Scientist: The target is UPF0102 protein D6759_17895 from Chloroflexota.

Target sequence: MSDPRRGLGRRGEELAARELIRRGYRLRARNWRCAIGEVDIVAEQGEWLVFVEVRTRRGNRFGSPEASITPAKQARLIQVAEAYLEAHHLSDVAWRIDVVAVEMTSQGKLVRVEVYENAVTGEWSV

Starting nanobody, numbered sequentially: QVQLVETGGGLVQPGGSLRLSCTASGFTLSDDLTTWYRQAPGKQRELVAVIFPDDGLTNYTDSVRGRFTISRDNTKNMVYLQMNSLKPEDTAVYYCNVDGTDSWGQGTQVTVSS

Backbone model:
């Protein structure tokens, strides 16, 4: 039962983390920050280091939570991922950015959690 | 105001065990995700273990999986980290943190040396 005093984003990040664990991801960091920005979850899946952006929606709003992340946000996520790799001295590791979409009712009840692997590739940052 | 207090650290030989405790005032630990972190000198704070509200689902970083156990006692409003088979690389200050707070306690020092 969710506590309505917890913001929508915090609830969504908790639900995303639960889903990732159920899918065999292993958590490495939450809400990791650097001078450039923040990434919601850093995890591992097999040999992959995975940076996760959580998108949350409540109610029957237009658009889905997996709807487009702006080019500026995508570029920022890539920069934060690269900063994480540098800060942890992780060269030559396979990495990607996944998006987890969390949809809840207006009452905060979970409707679905979807994982979109490799949803931010960086090719359009050129 | 949430206040977090970590206890139970100490000096221990490799292969030894310690049990860390996290208590909170002004907050019920079972209502939110509780995370143990650790920070060695000159390194970034890293996640060690999490315990989720409600069902108590847990997850661990790979370096401690199988050796550390996070648990909760709701009657005492406490979260624990049982650390077994300790290694020198576990030497760090250990902190507990509750999701949604920017406040950190003083931490508890764990030193594993021969």
């Amino acid at each position: 039962m969710s506590d309505p005093r917890r913001g929508l984003g915090r609830r969504g990040e908790e639900l995303a983390a639960r889903e990732l664990i159920r899918r065999g991801y292993r958590l490495r960091a939450r809400n990791w920050r650097c001078a450039i920005g923040e990434v919601d979850i850093v995890a591992e899946q097999g040999e992959w280091l995975v940076f996760v952006e959580v998108r949350t929606r409540r109610g029957n709003r237009f658009g889905s939570p997996e709807a487009s992340i702006t080019p500026a946000k995508q570029a920022r996520l890539i920069q934060v991922a690269e900063a994480y790799l540098e800060a942890h001295h992780l060269s030559d590791v396979a990495w990607r950015i996944d998006v987890v979409a969390v949809e809840m009712t207006s009452q905060g009840k979970l409707v679905r959690v979807e994982v979109y692997e490799n949803a931010v590739t960086g090719e359009w940052s050129v | 105001q949430v206040q977090l207090v970590e206890t139970g650290g100490g000096l221990v030989q490799p292969g030894g065990s310690l049990r860390l405790s996290c208590t909170a005032s002004g907050f019920t630990l079972s209502d939110d995700l509780t995370t143990w972190y650790r920070q060695a000198p000159g390194k970034q704070r890293e996640l060690v273990a999490v315990i989720f509200p409600d069902d108590g689902l847990t997850n661990y970083t790979d370096s401690v999986r199988g050796r550390f156990t996070i648990s909760r006692d709701n009657t005492k409003n406490m979260v624990y980290l049982q650390m077994n088979s300790l290694k020198p690389e576990d030497t760090a200050v250990y902190y507990c943190n509750v999701d949604g707070t920017d406040s950190w306690g003083q931490g508890t020092q764990v030193t594993v040396s021969s």

The structures and binding outcomes we discuss all come from computational prediction, without measurement.

What does N59L do in the binder's CDR2?

Colleague: It brings a large predicted loss. Asn59 rests against the target's Ile21 and hydrogen-bonds to its Leu27 backbone. Leucine's side chain cannot make that bond, which may be why the mutant has no reliable placement.

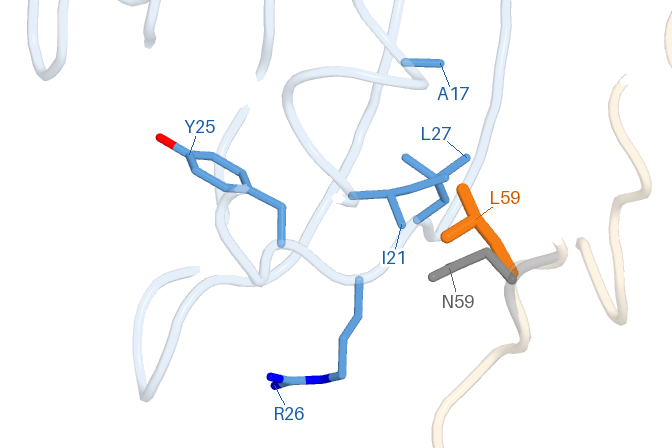
N59L near target Ile21 and Leu27, with the old side chain gray, the new one orange and target residues blue. The close-ups each come from a single predicted structure, whose polar contacts are dashed; some don't hold up in repeat predictions, and the text doesn't count them.

Scientist: And L57D, in the same loop?

Colleague: It underperforms badly in silico. Leu57 lies against the target's Arg18 and Ile21, whereas the aspartate mutant finds no dependable binding mode. A short, charged group probably replaces that nonpolar contact poorly.

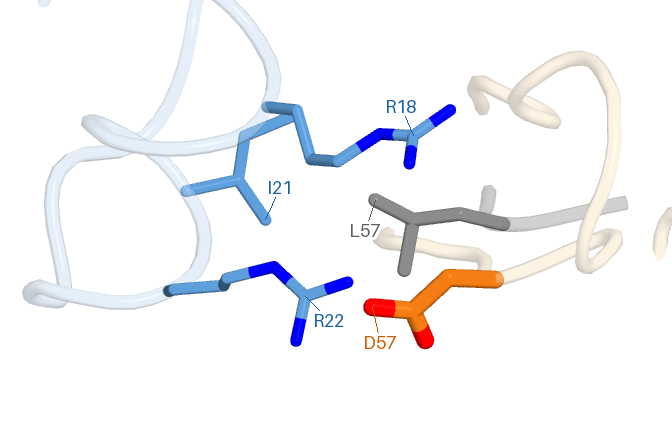
L57D beside target Arg18, Ile21 and Arg22.

Scientist: How about D99Y in CDR3?

Colleague: Predicted affinity decreases. Asp99 touches the target's Arg10 and forms a salt bridge with its Arg30. Tyrosine removes the charge, plausibly useful between two arginines, and the complex becomes uncertain.

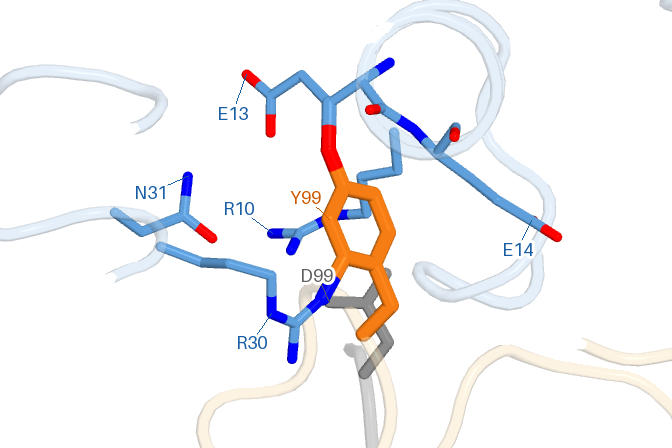
D99Y near target Arg10, Arg30 and Asn31.

Scientist: What if we make N59Y?

Colleague: That gives a large predicted gain and becomes the running best. Tyr59 keeps the Ile21 contact and the bond to Leu27's backbone, and also packs against the target's Arg26 and Leu27. The ring seems to add surface while preserving a polar anchor.

In the binder's framework, Tyr37 and Gln44 gain hydrogen bonds to the backbones of target Arg30 and Ala87, respectively, and Leu47 meets target Arg28. Binder Leu57 largely withdraws, and binder Asp62 no longer sits near the target's like-charged Glu44.

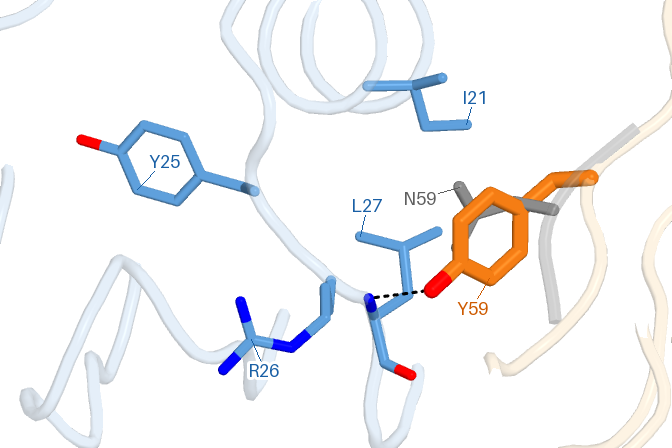
N59Y among target Ile21, Tyr25, Arg26 and Leu27.

Scientist: What about L33I in CDR1, together with Y59N?

Colleague: The pair is inferior to the running best by the score. Binder Leu33 touches target Glu14 and Arg30, but isoleucine keeps only Glu14. Asn59 retains its backbone bond while giving up the packing on target Arg26 and Leu27. The binder shifts and loses its Tyr37 hydrogen bond. Either substitution could contribute.

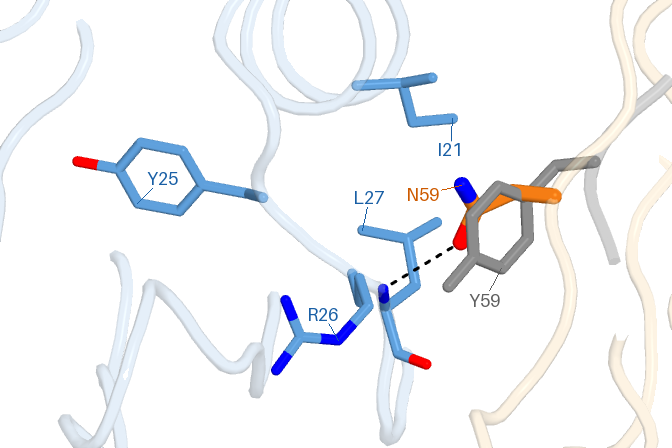
Y59N near target Ile21, Arg26 and Leu27.

Scientist: Suppose we combine F27D in CDR1 with F52R in CDR2?

Colleague: Predicted affinity falls sharply. The binder's Phe27 has no lasting target contact, but its Phe52 covers Glu14, Ala17, Arg18 and Ile21 on a target helix. The mutant cannot be placed reliably. Arginine may suit that partly nonpolar patch poorly, though F27D could also disturb its own loop.

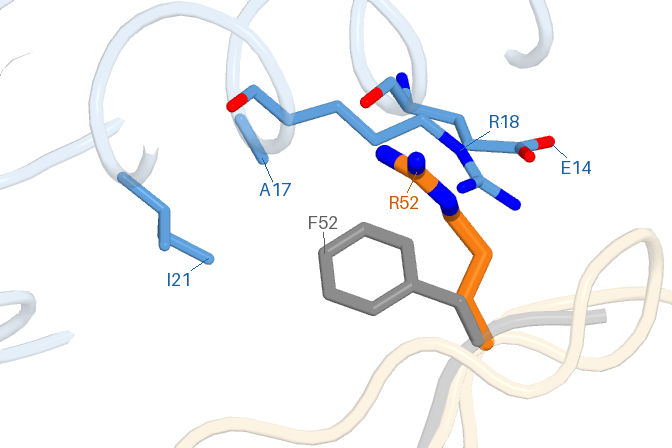
F52R facing target Glu14, Ala17, Arg18 and Ile21.

Scientist: How does G100P fare in CDR3?

Colleague: It is predicted to be neutral, so it isn't carried forward. Gly100 only grazes the target's Arg30 and Asn31, while proline packs against both, and binder Thr35 and Thr101 gain contacts. However, the binder's Tyr37 and Gln44 backbone bonds disappear, as does its Asp102 salt bridge to target Arg33. The changes appear to cancel.

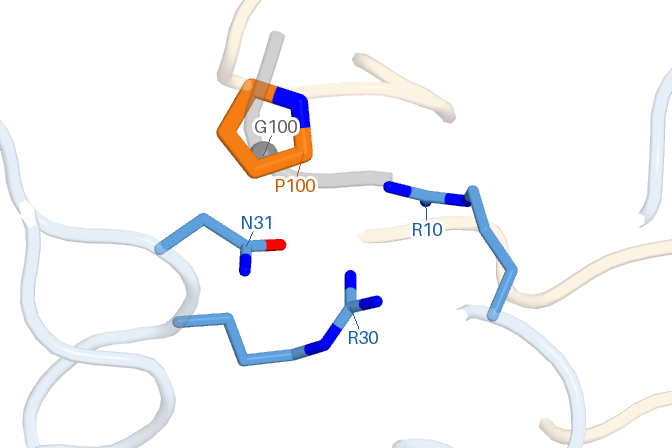
G100P near target Arg10, Arg30 and Asn31.

Scientist: And F52A with L57D?

Colleague: That mutant is far inferior by the score, with no trustworthy complex. Alanine removes the ring covering the target helix, while Leu57 only brushes target Arg18 in the running best. The missing ring is a likely cause, but L57D alone was also unfavorable in the starting design.

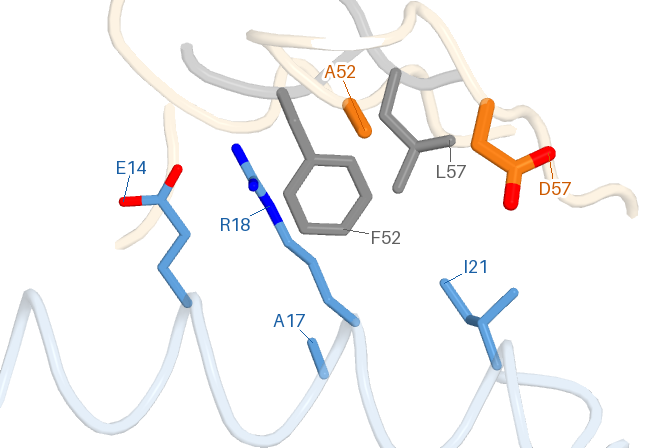
F52A and L57D with target Glu14, Ala17, Arg18 and Ile21.

Scientist: What does Y59I do?

Colleague: It is predicted to be strongly deleterious, leaving the binding mode unresolved. Isoleucine has neither tyrosine's reach across target Ile21, Arg26 and Leu27 nor a side-chain group that can hydrogen-bond. As with leucine, hydrophobicity alone seems insufficient.

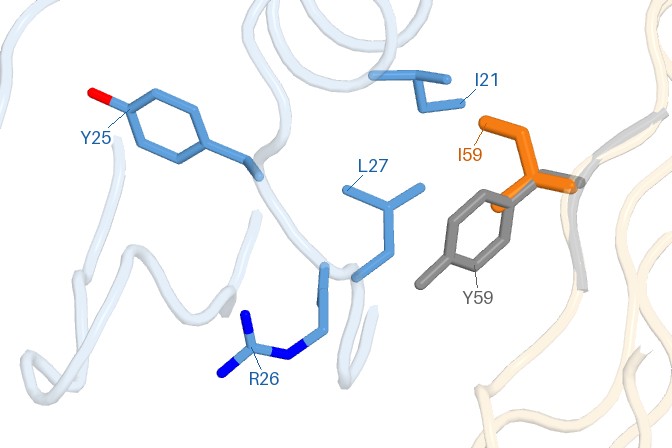
Y59I beside target Ile21, Arg26 and Leu27.

Scientist: How about F52E plus L57W?

Colleague: Together they underperform heavily in silico, and no convincing placement emerges. Glutamate would put a negative charge near the target's Glu14 where a ring used to pack, and tryptophan adds bulk at a position with little contact. Their effects can't be separated.

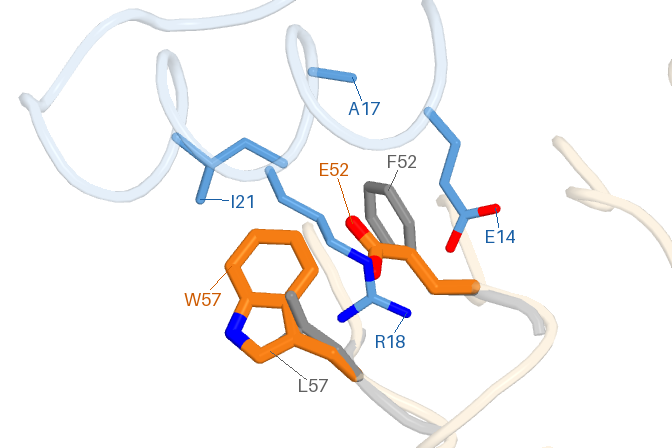
F52E and L57W with target Glu14, Ala17, Arg18 and Ile21.

Scientist: What about F52W alone?

Colleague: That is a predicted loss. Tryptophan covers the same four target residues and adds a hydrogen bond to Glu14's backbone. But the binder's neighboring Pro53 loses its backbone hydrogen bond to target Arg18. The larger ring may nudge the loop out of its preferred position.

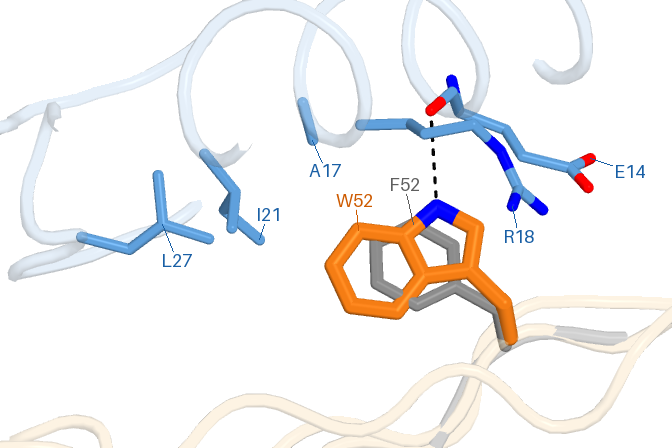
F52W against target Glu14, Ala17, Arg18 and Ile21.

Scientist: And next door, P53R?

Colleague: Predicted affinity decreases steeply. Pro53 packs against target Glu14 and bonds through its backbone to Arg18. Arginine gains a salt bridge and a backbone bond with Glu14, but loses the Arg18 bond and approaches the target's positive Arg11. Repulsion and the loss of proline's rigidity may outweigh the new pairing.

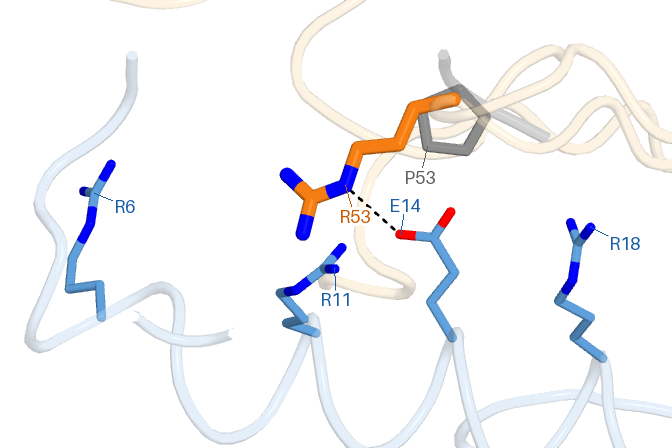
P53R among target Arg11, Glu14 and Arg18.

Scientist: What happens with G100S and T101I in CDR3?

Colleague: This mutant outperforms the running best in silico and takes its place. Ser100 packs against target Arg10, where glycine only skimmed Arg30 and Asn31. Thr101 had a marginal contact with target Arg33, and isoleucine has no persistent one. Binder Asp99 gains a hydrogen bond to target Asn31 and binder Leu47 reaches Arg30, although Gln44 loses its bond to target Ala87. The loop may sit better, but neither substitution can take the credit alone.

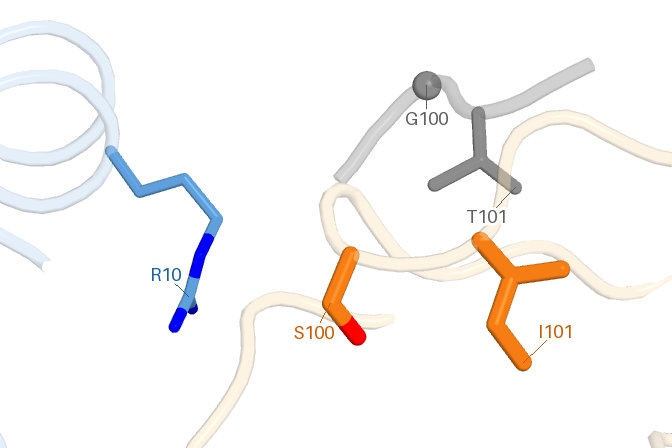
G100S and T101I with target Arg10.

Scientist: On that background, what does F52S do?

Colleague: It causes a large predicted loss, with no settled binding mode. Small, polar serine probably leaves target Ala17 and Ile21 without the cover that phenylalanine provides.

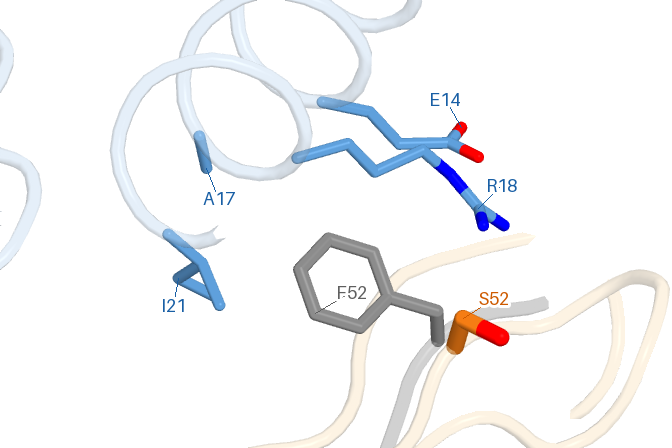
F52S facing target Glu14, Ala17, Arg18 and Ile21.

Scientist: And L33Q with L57R?

Colleague: The combination is predicted to be highly deleterious, and its placement is uncertain. Glutamine makes position 33 polar where leucine packs against target Glu14 and Arg30. Arginine at 57 would bring positive charge toward the target's Arg18. Either could be responsible.

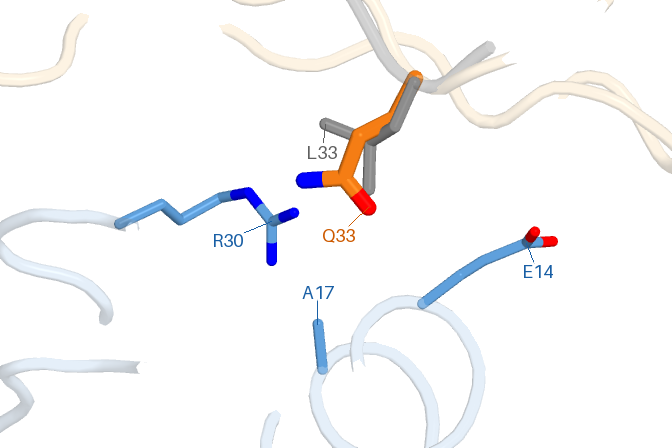
L33Q near target Glu14, Ala17 and Arg30.

Scientist: What about an opposite charge, L57E?

Colleague: It is inferior by the score. Glutamate turns leucine's faint contact with target Arg18 into a salt bridge, while binder Asp99 loses its bond to target Asn31. An exposed salt bridge may barely repay the cost of shedding water, but the contacts don't fully explain this result.

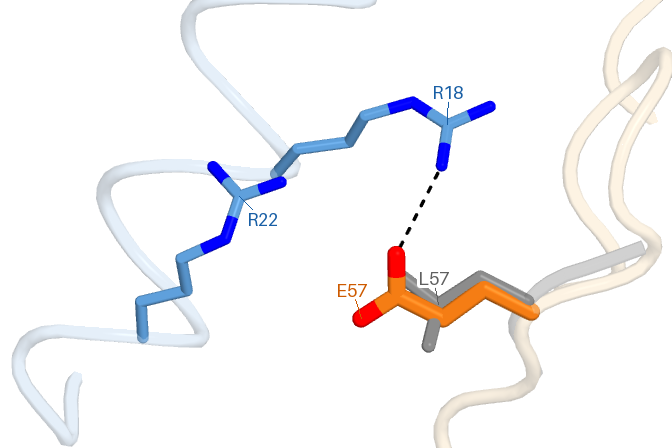
L57E beside target Arg18 and Arg22.

Scientist: How does F52Y compare?

Colleague: It underperforms by a wide margin in silico, and the binder has no reliable position. Tyrosine adds only a hydroxyl, so perhaps the site around target Ala17 and Ile21 lacks room or a partner for it.

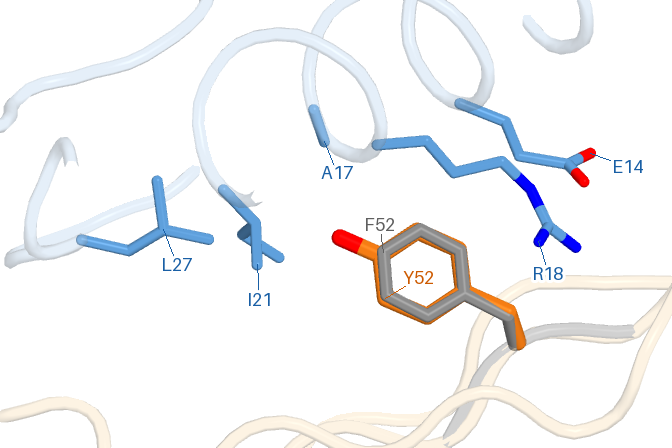
F52Y near target Glu14, Ala17, Arg18 and Ile21.

Scientist: And Y59N by itself?

Colleague: Predicted affinity drops greatly, and no credible complex forms. Asparagine lacks the ring that spans target Ile21, Arg26 and Leu27. It made the backbone bond in earlier designs, so tyrosine's advantage probably lies in its added packing.

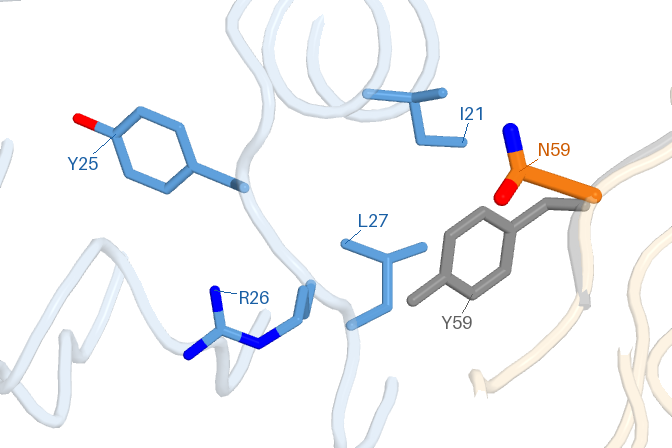
Y59N with target Ile21, Tyr25, Arg26 and Leu27.

Scientist: What does F52L give?

Colleague: A large predicted loss. Of phenylalanine's four target contacts, leucine keeps only Arg18. It is hydrophobic, but apparently lacks the broad, flat face needed to cover this helix.

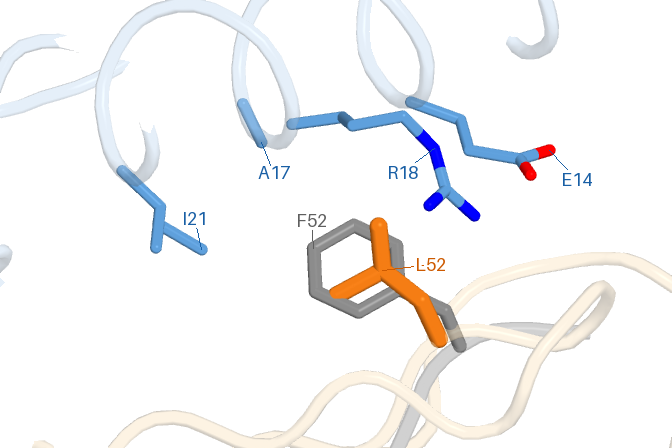
F52L beside target Glu14, Ala17, Arg18 and Ile21.

Scientist: So which design is best overall?

Colleague: The one carrying N59Y, G100S and T101I. It far outperforms the start in silico, and its interface is predicted with confidence.

Final sequence: QVQLVETGGGLVQPGGSLRLSCTASGFTLSDDLTTWYRQAPGKQRELVAVIFPDDGLTYYTDSVRGRFTISRDNTKNMVYLQMNSLKPEDTAVYYCNVDSIDSWGQGTQVTVSS

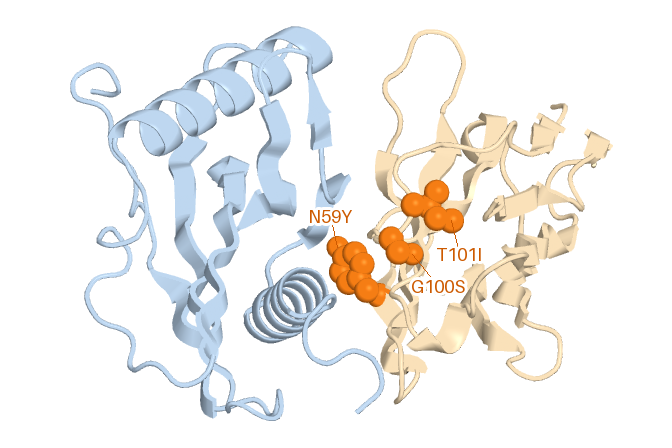
The final complex, with the target pale blue, the binder pale orange and side chains that differ from the start as orange spheres.

Scientist: What does this target want from a binder?

Colleague: The predictions favor two aromatic anchors in CDR2. Phe52 covers the target helix from Glu14 to Ile21, and even its closest relatives score worse. Tyr59 combines broad packing with a hydrogen bond to the target's Leu27 backbone. Around them, the predictions favor keeping Pro53 and Leu57, along with Leu33 in CDR1, though that position was only changed in pairs.

Acidic binder residues meet the target's arginines: Asp55 pairs with Arg18, Asp99 with Arg30 and Asp102 with Arg33. Of these, only Asp99 was tested. Ser100 and Ile101 are favored together, and framework Tyr37, Gln44 and Leu47 extend the modelled interface.

The predictions argue against changing the ring at 52, using an aliphatic or short side chain at 59, or replacing Asp99 with a neutral aromatic. They also warn against adding charge at 53 or 57, where even a new salt bridge comes with lower predicted affinity.